An antibody Fv against a ComF family protein

The starting design was an antibody Fv directed at a ComF family protein from Pusillimonas noertemannii. Its heavy chain (HC) lay along an arginine-bearing helix, and its light chain (LC) covered the neighbouring loops. All structures and binding changes described here are computational predictions, not experimental observations.

Target sequence: MLAPAFDRVVAALDYVPPVDQLILQFKNAGKFHHARFMAELLAQAVRHASPQVERITIVLPVPSSRQALRRRGFNPAGEIARQLAARLGLAYRPGLLLRSGEGASQKQLGRAARTGPQAGRYQCVGPVEGAAVAVVDDVLTTGATLHAVAVALKKAGAARVVGLVAARTPYRQD

Starting Fv, numbered sequentially along each chain: VH: QVQLVESGAEVKKPGSSVKVSCKASGGISDDDYFSWVRQAPGRGLEWMGRFVSSDDITNYAQNFPGRVTITADKSTSTVYMELRSLTSDDTAVYYCARSYNGQVLDVWGQGTMVTVSS VL: AIRMTQSPSTLSASVGDRVTITCRASQTILRFLAWYQQKPGKAPKLLIYDANTLQSGVPSRFSGSGSGTEFTLTISSLQPDDFATYYCQQYENGLQYTFGQGTRLEIK

The predicted pose of the binder on its target:
Amino acid sequence: MLAPAFDRVVAALDYVPPVDQLILQFKNAGKFHHARFMAELLAQAVRHASPQVERITIVLPVPSSRQALRRRGFNPAGEIARQLAARLGLAYRPGLLLRSGEGASQKQLGRAARTGPQAGRYQCVGPVEGAAVAVVDDVLTTGATLHAVAVALKKAGAARVVGLVAARTPYRQD
Amino acid sequence: QVQLVESGAEVKKPGSSVKVSCKASGGISDDDYFSWVRQAPGRGLEWMGRFVSSDDITNYAQNFPGRVTITADKSTSTVYMELRSLTSDDTAVYYCARSYNGQVLDVWGQGTMVTVSS
Amino acid sequence: AIRMTQSPSTLSASVGDRVTITCRASQTILRFLAWYQQKPGKAPKLLIYDANTLQSGVPSRFSGSGSGTEFTLTISSLQPDDFATYYCQQYENGLQYTFGQGTRLEIK
């Protein structure tokens, strides 16, 4: 992915030991205190980067699949996003972005969304015109998910898409 | 649906404090934020601060420096607002209001009249 | 803080009139604007959110428009129940909500 649709990423932590174990515990155990901790760190990282990310107005999580929700009982990105939005005073709008069944997503697929394994998986279903939208995830690896989400948001008229992640791995050039 | 019932009217002397309660009859969910908004007689609406139910986070309007404390008792589904160092300028109706995920104020209490007079 | 300015401050009108109230923000708030109606002795009531979305139970004669810094509340055919004070409110900054000063709509 040479030209991602997202404009910027802010990460609270590097995804290396011991942070990888902390995030795994949160994803598997649903520990509310871990979500609070990650949201606090991420809020501080956003405030530190404030001149470059000011004007974020909407926060939403990368949606979980129905299967992941049944397995875990919650969306990890959703818990971080809700608490982050509260700390920063931003609109929390998780319902704006849907993760469709793959058949429905593909029927609605635009040309720009065809270039990755996440292509057409997301649809923006509410107003984002002119907004700077923050998309929250727990870990950023290749950026493929964030790219697919950003394509959907930009197609709906978002002015900027900023990834806010608890932890980030180095970008790989494959 | 959520209904917000506030405590009764109060008469206070300058220099004292007041604590108004707001009971959410449908309970308090993690997605609920509660704001306090006041209105002096014949005047407009003035936001005072909020309480975020999921994390016990509070935020205060900057025009009440150090004078407002907002708390909650989740076991009784009650939110409180305390205003200290009262003056006659604090005579107003005090509303609690709920917002879902920090958006609009879609449910309002009936208001509590607080009168500050010597 | 984001300053919200309403106009007019007072508006006199008759039943059946079309009335328009405006709200101006000191900086862009995109579409994060709500309109409230308040009658004497009562709490405010949410009418419109996200600039143009009617709250459930609000009559269709109410409509909202605008984005950015300029917003309008319109009542297409004024009814006796509509005489009240109207407030706009921005929620683009959730740490410092601000209200317009209000527009009092009076019966002629």

On the target helix, HC Asp31 and Asp55 formed salt bridges with Arg82 and Arg87, while HC Tyr33 and Val52 rested against Ala86. LC Leu95 lay against target Leu88 and Gly89, LC Leu30 and Phe32 gathered around Thr57, and LC Asp50 paired with Arg93.

The first trial combined HC Tyr33Leu and HC Gln103Glu, and gave a large predicted loss. The tyrosine had contacted target Ala86 and the glutamine Arg93, but the variant could not be placed reliably. A glutamate near arginine looks attractive, yet any benefit went unseen, and neither mutation can be blamed alone.

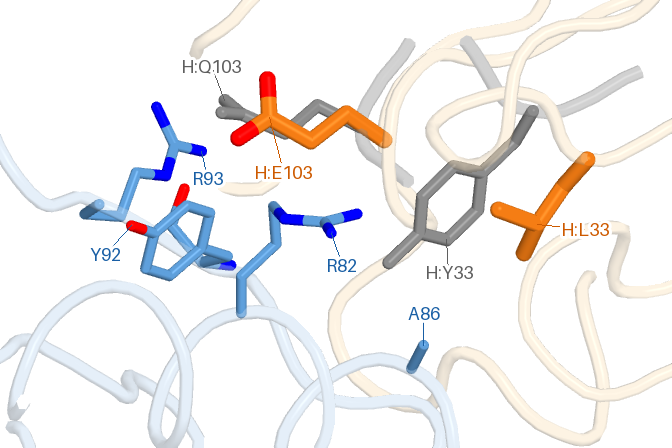
HC Tyr33Leu and Gln103Glu near target Arg82, Ala86, Tyr92 and Arg93, with old side chains gray, new ones orange and the target blue. The close-ups each come from a single predicted structure, whose polar contacts are dashed; the description keeps to bonds found in a majority of the models.

With LC Leu95Phe, the modelled interaction got much weaker. Leucine had fitted against target Leu88 and Gly89, where the helix ends, and no dependable complex emerged with phenylalanine. A rigid ring may be too bulky so close to the target backbone.

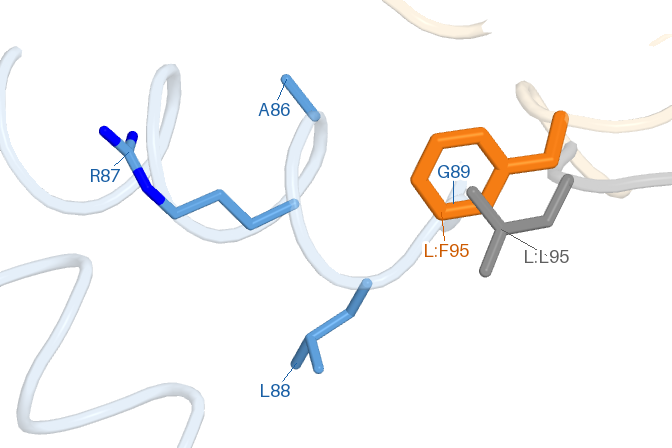
LC Leu95Phe beside target Ala86, Arg87, Leu88 and Gly89.

HC Tyr33Trp was predicted to improve binding. Tryptophan kept the contact with target Ala86; elsewhere, HC Asn101 gained one with Arg82 and LC Leu30 lost one with Gly130. The broader indole plausibly covered the helix surface left open by the small alanine more fully. This variant became the parent sequence.

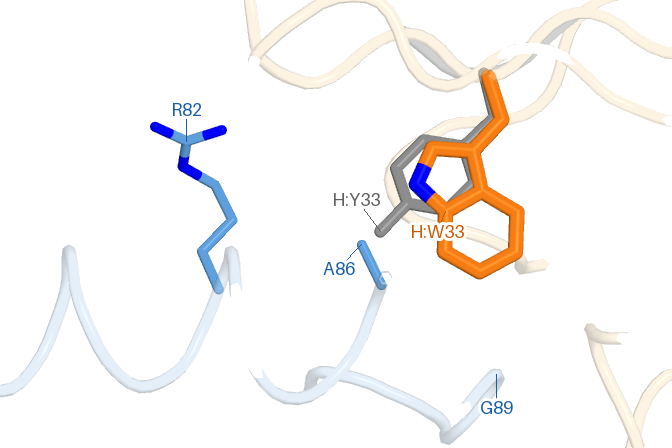
HC Tyr33Trp with target Arg82, Ala86 and Gly89.

HC Asp55Ser brought a large predicted loss. In the parent, the aspartate bridged target Arg36 and Arg87 and lay against Gln83. The serine variant had no trustworthy pose, but removing a negative charge from between arginines is a likely explanation.

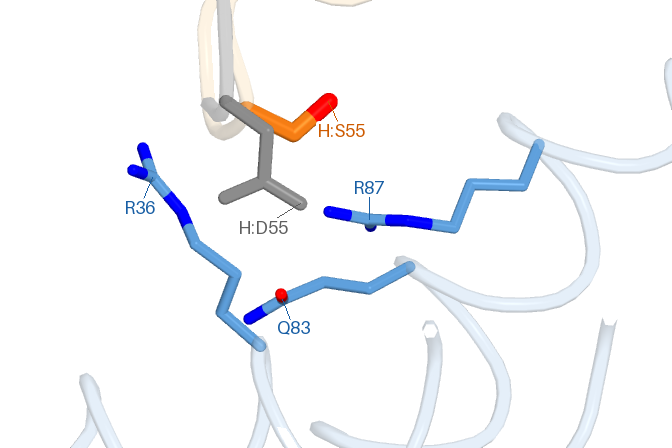
HC Asp55Ser, laid onto the parent's pose, with target Arg36, Gln83 and Arg87.

HC Asn101Trp was predicted to impair binding severely. Asparagine had nestled against target Arg82 and Tyr92, and the position of the mutant Fv was uncertain. Tryptophan can stack with both kinds of residue, but there was probably too little room.

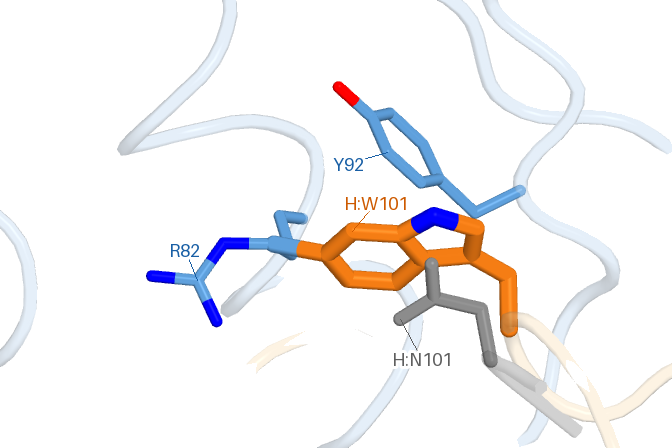
HC Asn101Trp near target Arg82 and Tyr92.

LC Leu95Phe was then tried on the Trp33 parent, and the predicted loss was again large. Once more, leucine's fit against target Leu88 and Gly89 gave way to an unresolved binding mode, reinforcing the suggestion of a tight space.

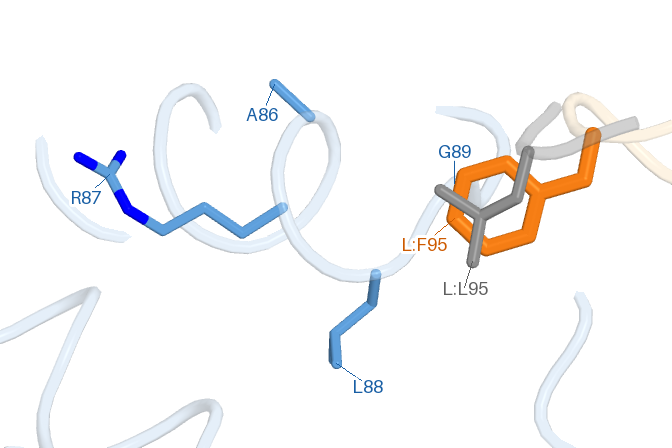
LC Leu95Phe in the Trp33 background, with target Ala86, Arg87, Leu88 and Gly89.

Pairing HC Ile57Val with LC Asn93Leu made the modelled interaction far weaker. The isoleucine had leaned on target Arg87, whereas the asparagine only grazed Gly89. With no credible arrangement to inspect, the effect of trimming one could not be separated from that of making the other hydrophobic.

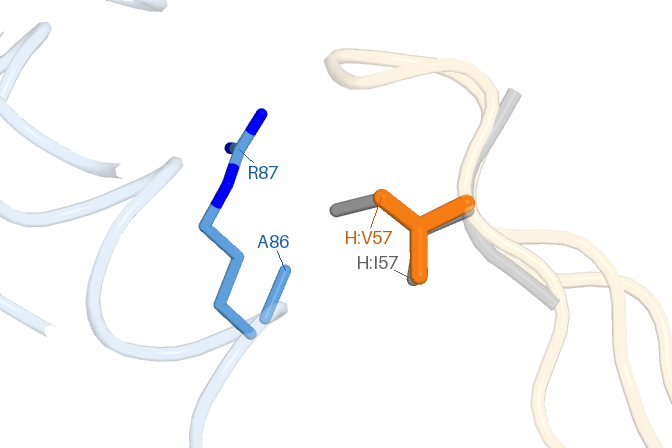
HC Ile57Val, laid onto the parent's pose, beside target Ala86 and Arg87.

HC Asp30Gln together with LC Leu30Phe also produced a large predicted loss. The aspartate had made a backbone hydrogen bond to target Arg82, and the leucine had contacted Thr57 and Ala131. Lost charge near the arginine or crowding in the loops could be responsible, but the variant's placement was too doubtful to tell.

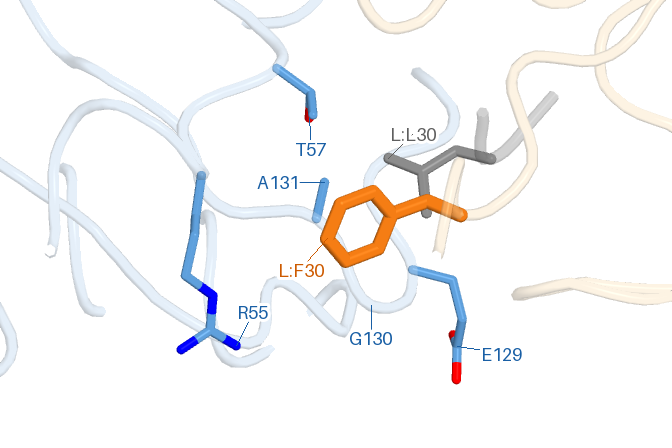
LC Leu30Phe among target Arg55, Thr57, Glu129, Gly130 and Ala131.

LC Phe32Met with LC Glu92Ile gave a predicted gain. Phenylalanine had pressed against target Ile58, Ala91 and Arg93, while methionine only brushed Thr57, Ala91 and Arg93. Isoleucine kept the glutamate's contact with Thr57 but gave up its salt bridge to Arg55, and the backbone hydrogen bond from LC Thr28 to Arg55 went too.

These local changes do not explain the gain. Farther away, however, HC Asp30 acquired a salt bridge to target Arg82, HC Asn101 formed a backbone hydrogen bond with Tyr92, and LC Leu30 regained Gly130. The pair may have let the whole Fv settle better, and both mutations were carried into the parent sequence.

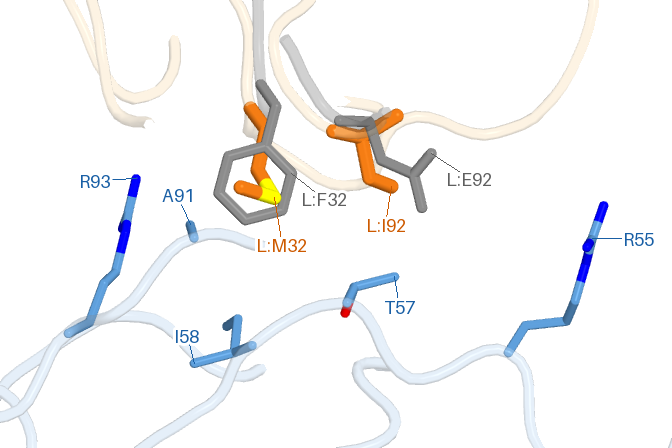
LC Phe32Met and Glu92Ile with target Arg55, Thr57, Ile58, Ala91 and Arg93.

HC Asn101Gln plus LC Asp50Met was predicted to impair binding greatly. Glutamine still touched target Tyr92 but lost the backbone hydrogen bond and the Arg82 contact. Methionine traded the salt bridge with Arg93 for a contact with Pro127, and HC Asp30 lost its bridge to Arg82. The new nonpolar contact seems to have been poor compensation, though either mutation could have dominated.

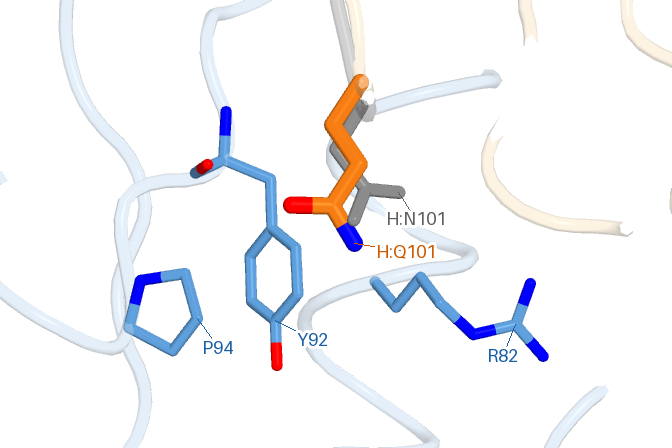
HC Asn101Gln near target Arg82, Tyr92 and Pro94.

The modelled interaction got weaker with HC Asp30Ala and HC Asp55His. Alanine scarcely reached target Arg82, where aspartate had supplied a salt bridge and a backbone hydrogen bond. Histidine hydrogen-bonded to Gln83 in place of the bridges to Arg36 and Arg87. LC Met32 drew closer to Ile58 and Ala91, but HC Asn101 lost its bond to Tyr92. Stripping acids from this basic surface was probably the main cost.

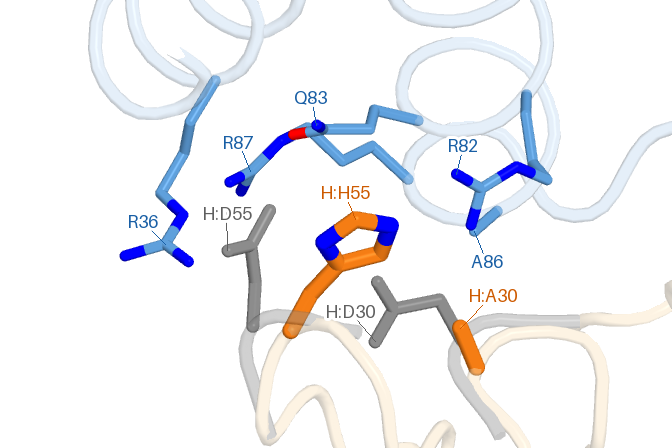
HC Asp30Ala and Asp55His with target Arg36, Arg82, Gln83, Ala86 and Arg87.

The reversion HC Trp33Tyr, combined with HC Ser54Ala, gave a predicted loss. Tryptophan had by now covered target Ala86 and Gly89, whereas tyrosine only skimmed Arg82 and Tyr92. Alanine touched Arg82 but lacked serine's hydrogen bond to it. Despite new hydrogen bonds to Gln83 and Arg93, HC Arg50 released the Ala86 backbone, and the HC bridges from Asp30 to Arg82 and Asp55 to Arg36 disappeared. This agreed with the earlier preference for tryptophan, although the serine's removal may have contributed.

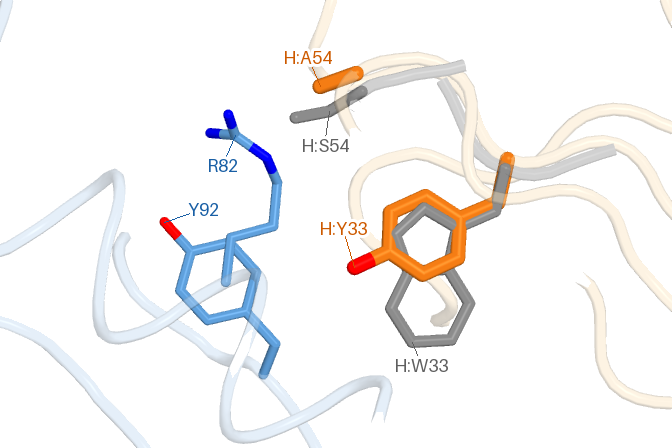
HC Trp33Tyr and Ser54Ala near target Arg82 and Tyr92, with the parent laid onto the new pose.

HC Ile57Asp made the modelled interaction much weaker. Isoleucine had lain across target Ala86 and Arg87; aspartate hardly met Ala86 and made no salt bridge. HC Asp30 and Asp55 also lost their bridges to Arg82 and Arg36, respectively, and HC Trp33 left Gly89. This position apparently needs nonpolar surface, despite the nearby positive charge.

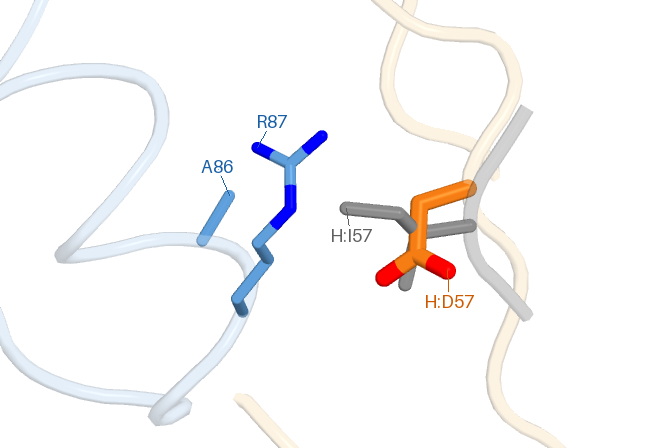
HC Ile57Asp beside target Ala86 and Arg87.

HC Ile57Val on its own was predicted to impair binding. Valine retained target Arg87 but no longer reached Ala86, and HC Asp55 lost its bridge to Arg36. The penalty was milder than with aspartate, suggesting that both hydrophobicity and reach mattered.

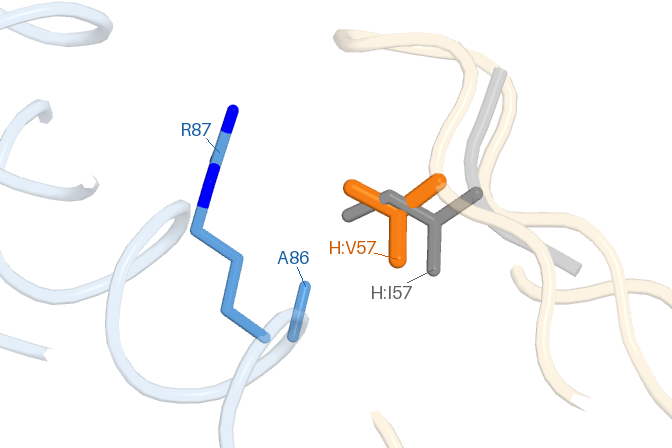
HC Ile57Val beside target Ala86 and Arg87.

The best design therefore carried HC Tyr33Trp, LC Phe32Met and LC Glu92Ile, with a confidently modelled interface and a large predicted gain over the start.

Final Fv: VH: QVQLVESGAEVKKPGSSVKVSCKASGGISDDDWFSWVRQAPGRGLEWMGRFVSSDDITNYAQNFPGRVTITADKSTSTVYMELRSLTSDDTAVYYCARSYNGQVLDVWGQGTMVTVSS VL: AIRMTQSPSTLSASVGDRVTITCRASQTILRMLAWYQQKPGKAPKLLIYDANTLQSGVPSRFSGSGSGTEFTLTISSLQPDDFATYYCQQYINGLQYTFGQGTRLEIK

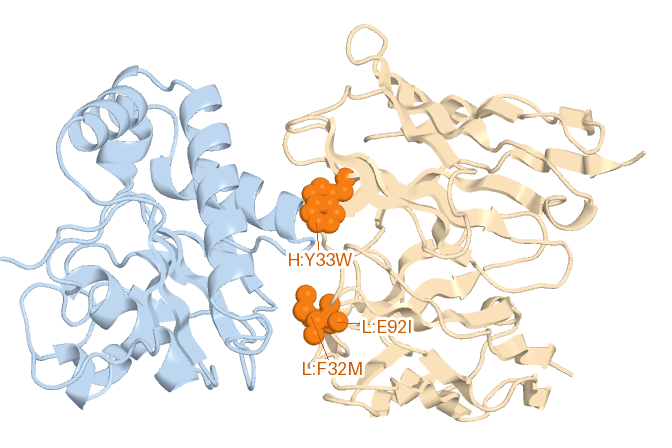
The final complex, with the target pale blue, the Fv pale orange and the side chains that differ from the start as orange spheres.

Against this target, the predictions favor a nonpolar centre bordered by acidic residues. HC Trp33 and Ile57 cover the helix around target Ala86, and LC Leu95 fits its end. HC Asp55 serves target Arg36 and Arg87; HC Asp30, Asp31 and Ser54 engage Arg82; and LC Asp50 pairs with Arg93, although of these only Asp55 was tested alone. A compact asparagine suits HC 101 beside target Tyr92, and LC Met32 and Ile92 are favored as a pair near Thr57. The changes to avoid are removing the acids that face arginines, shortening or charging HC 57, and placing bulky rings at HC 101 or LC 95.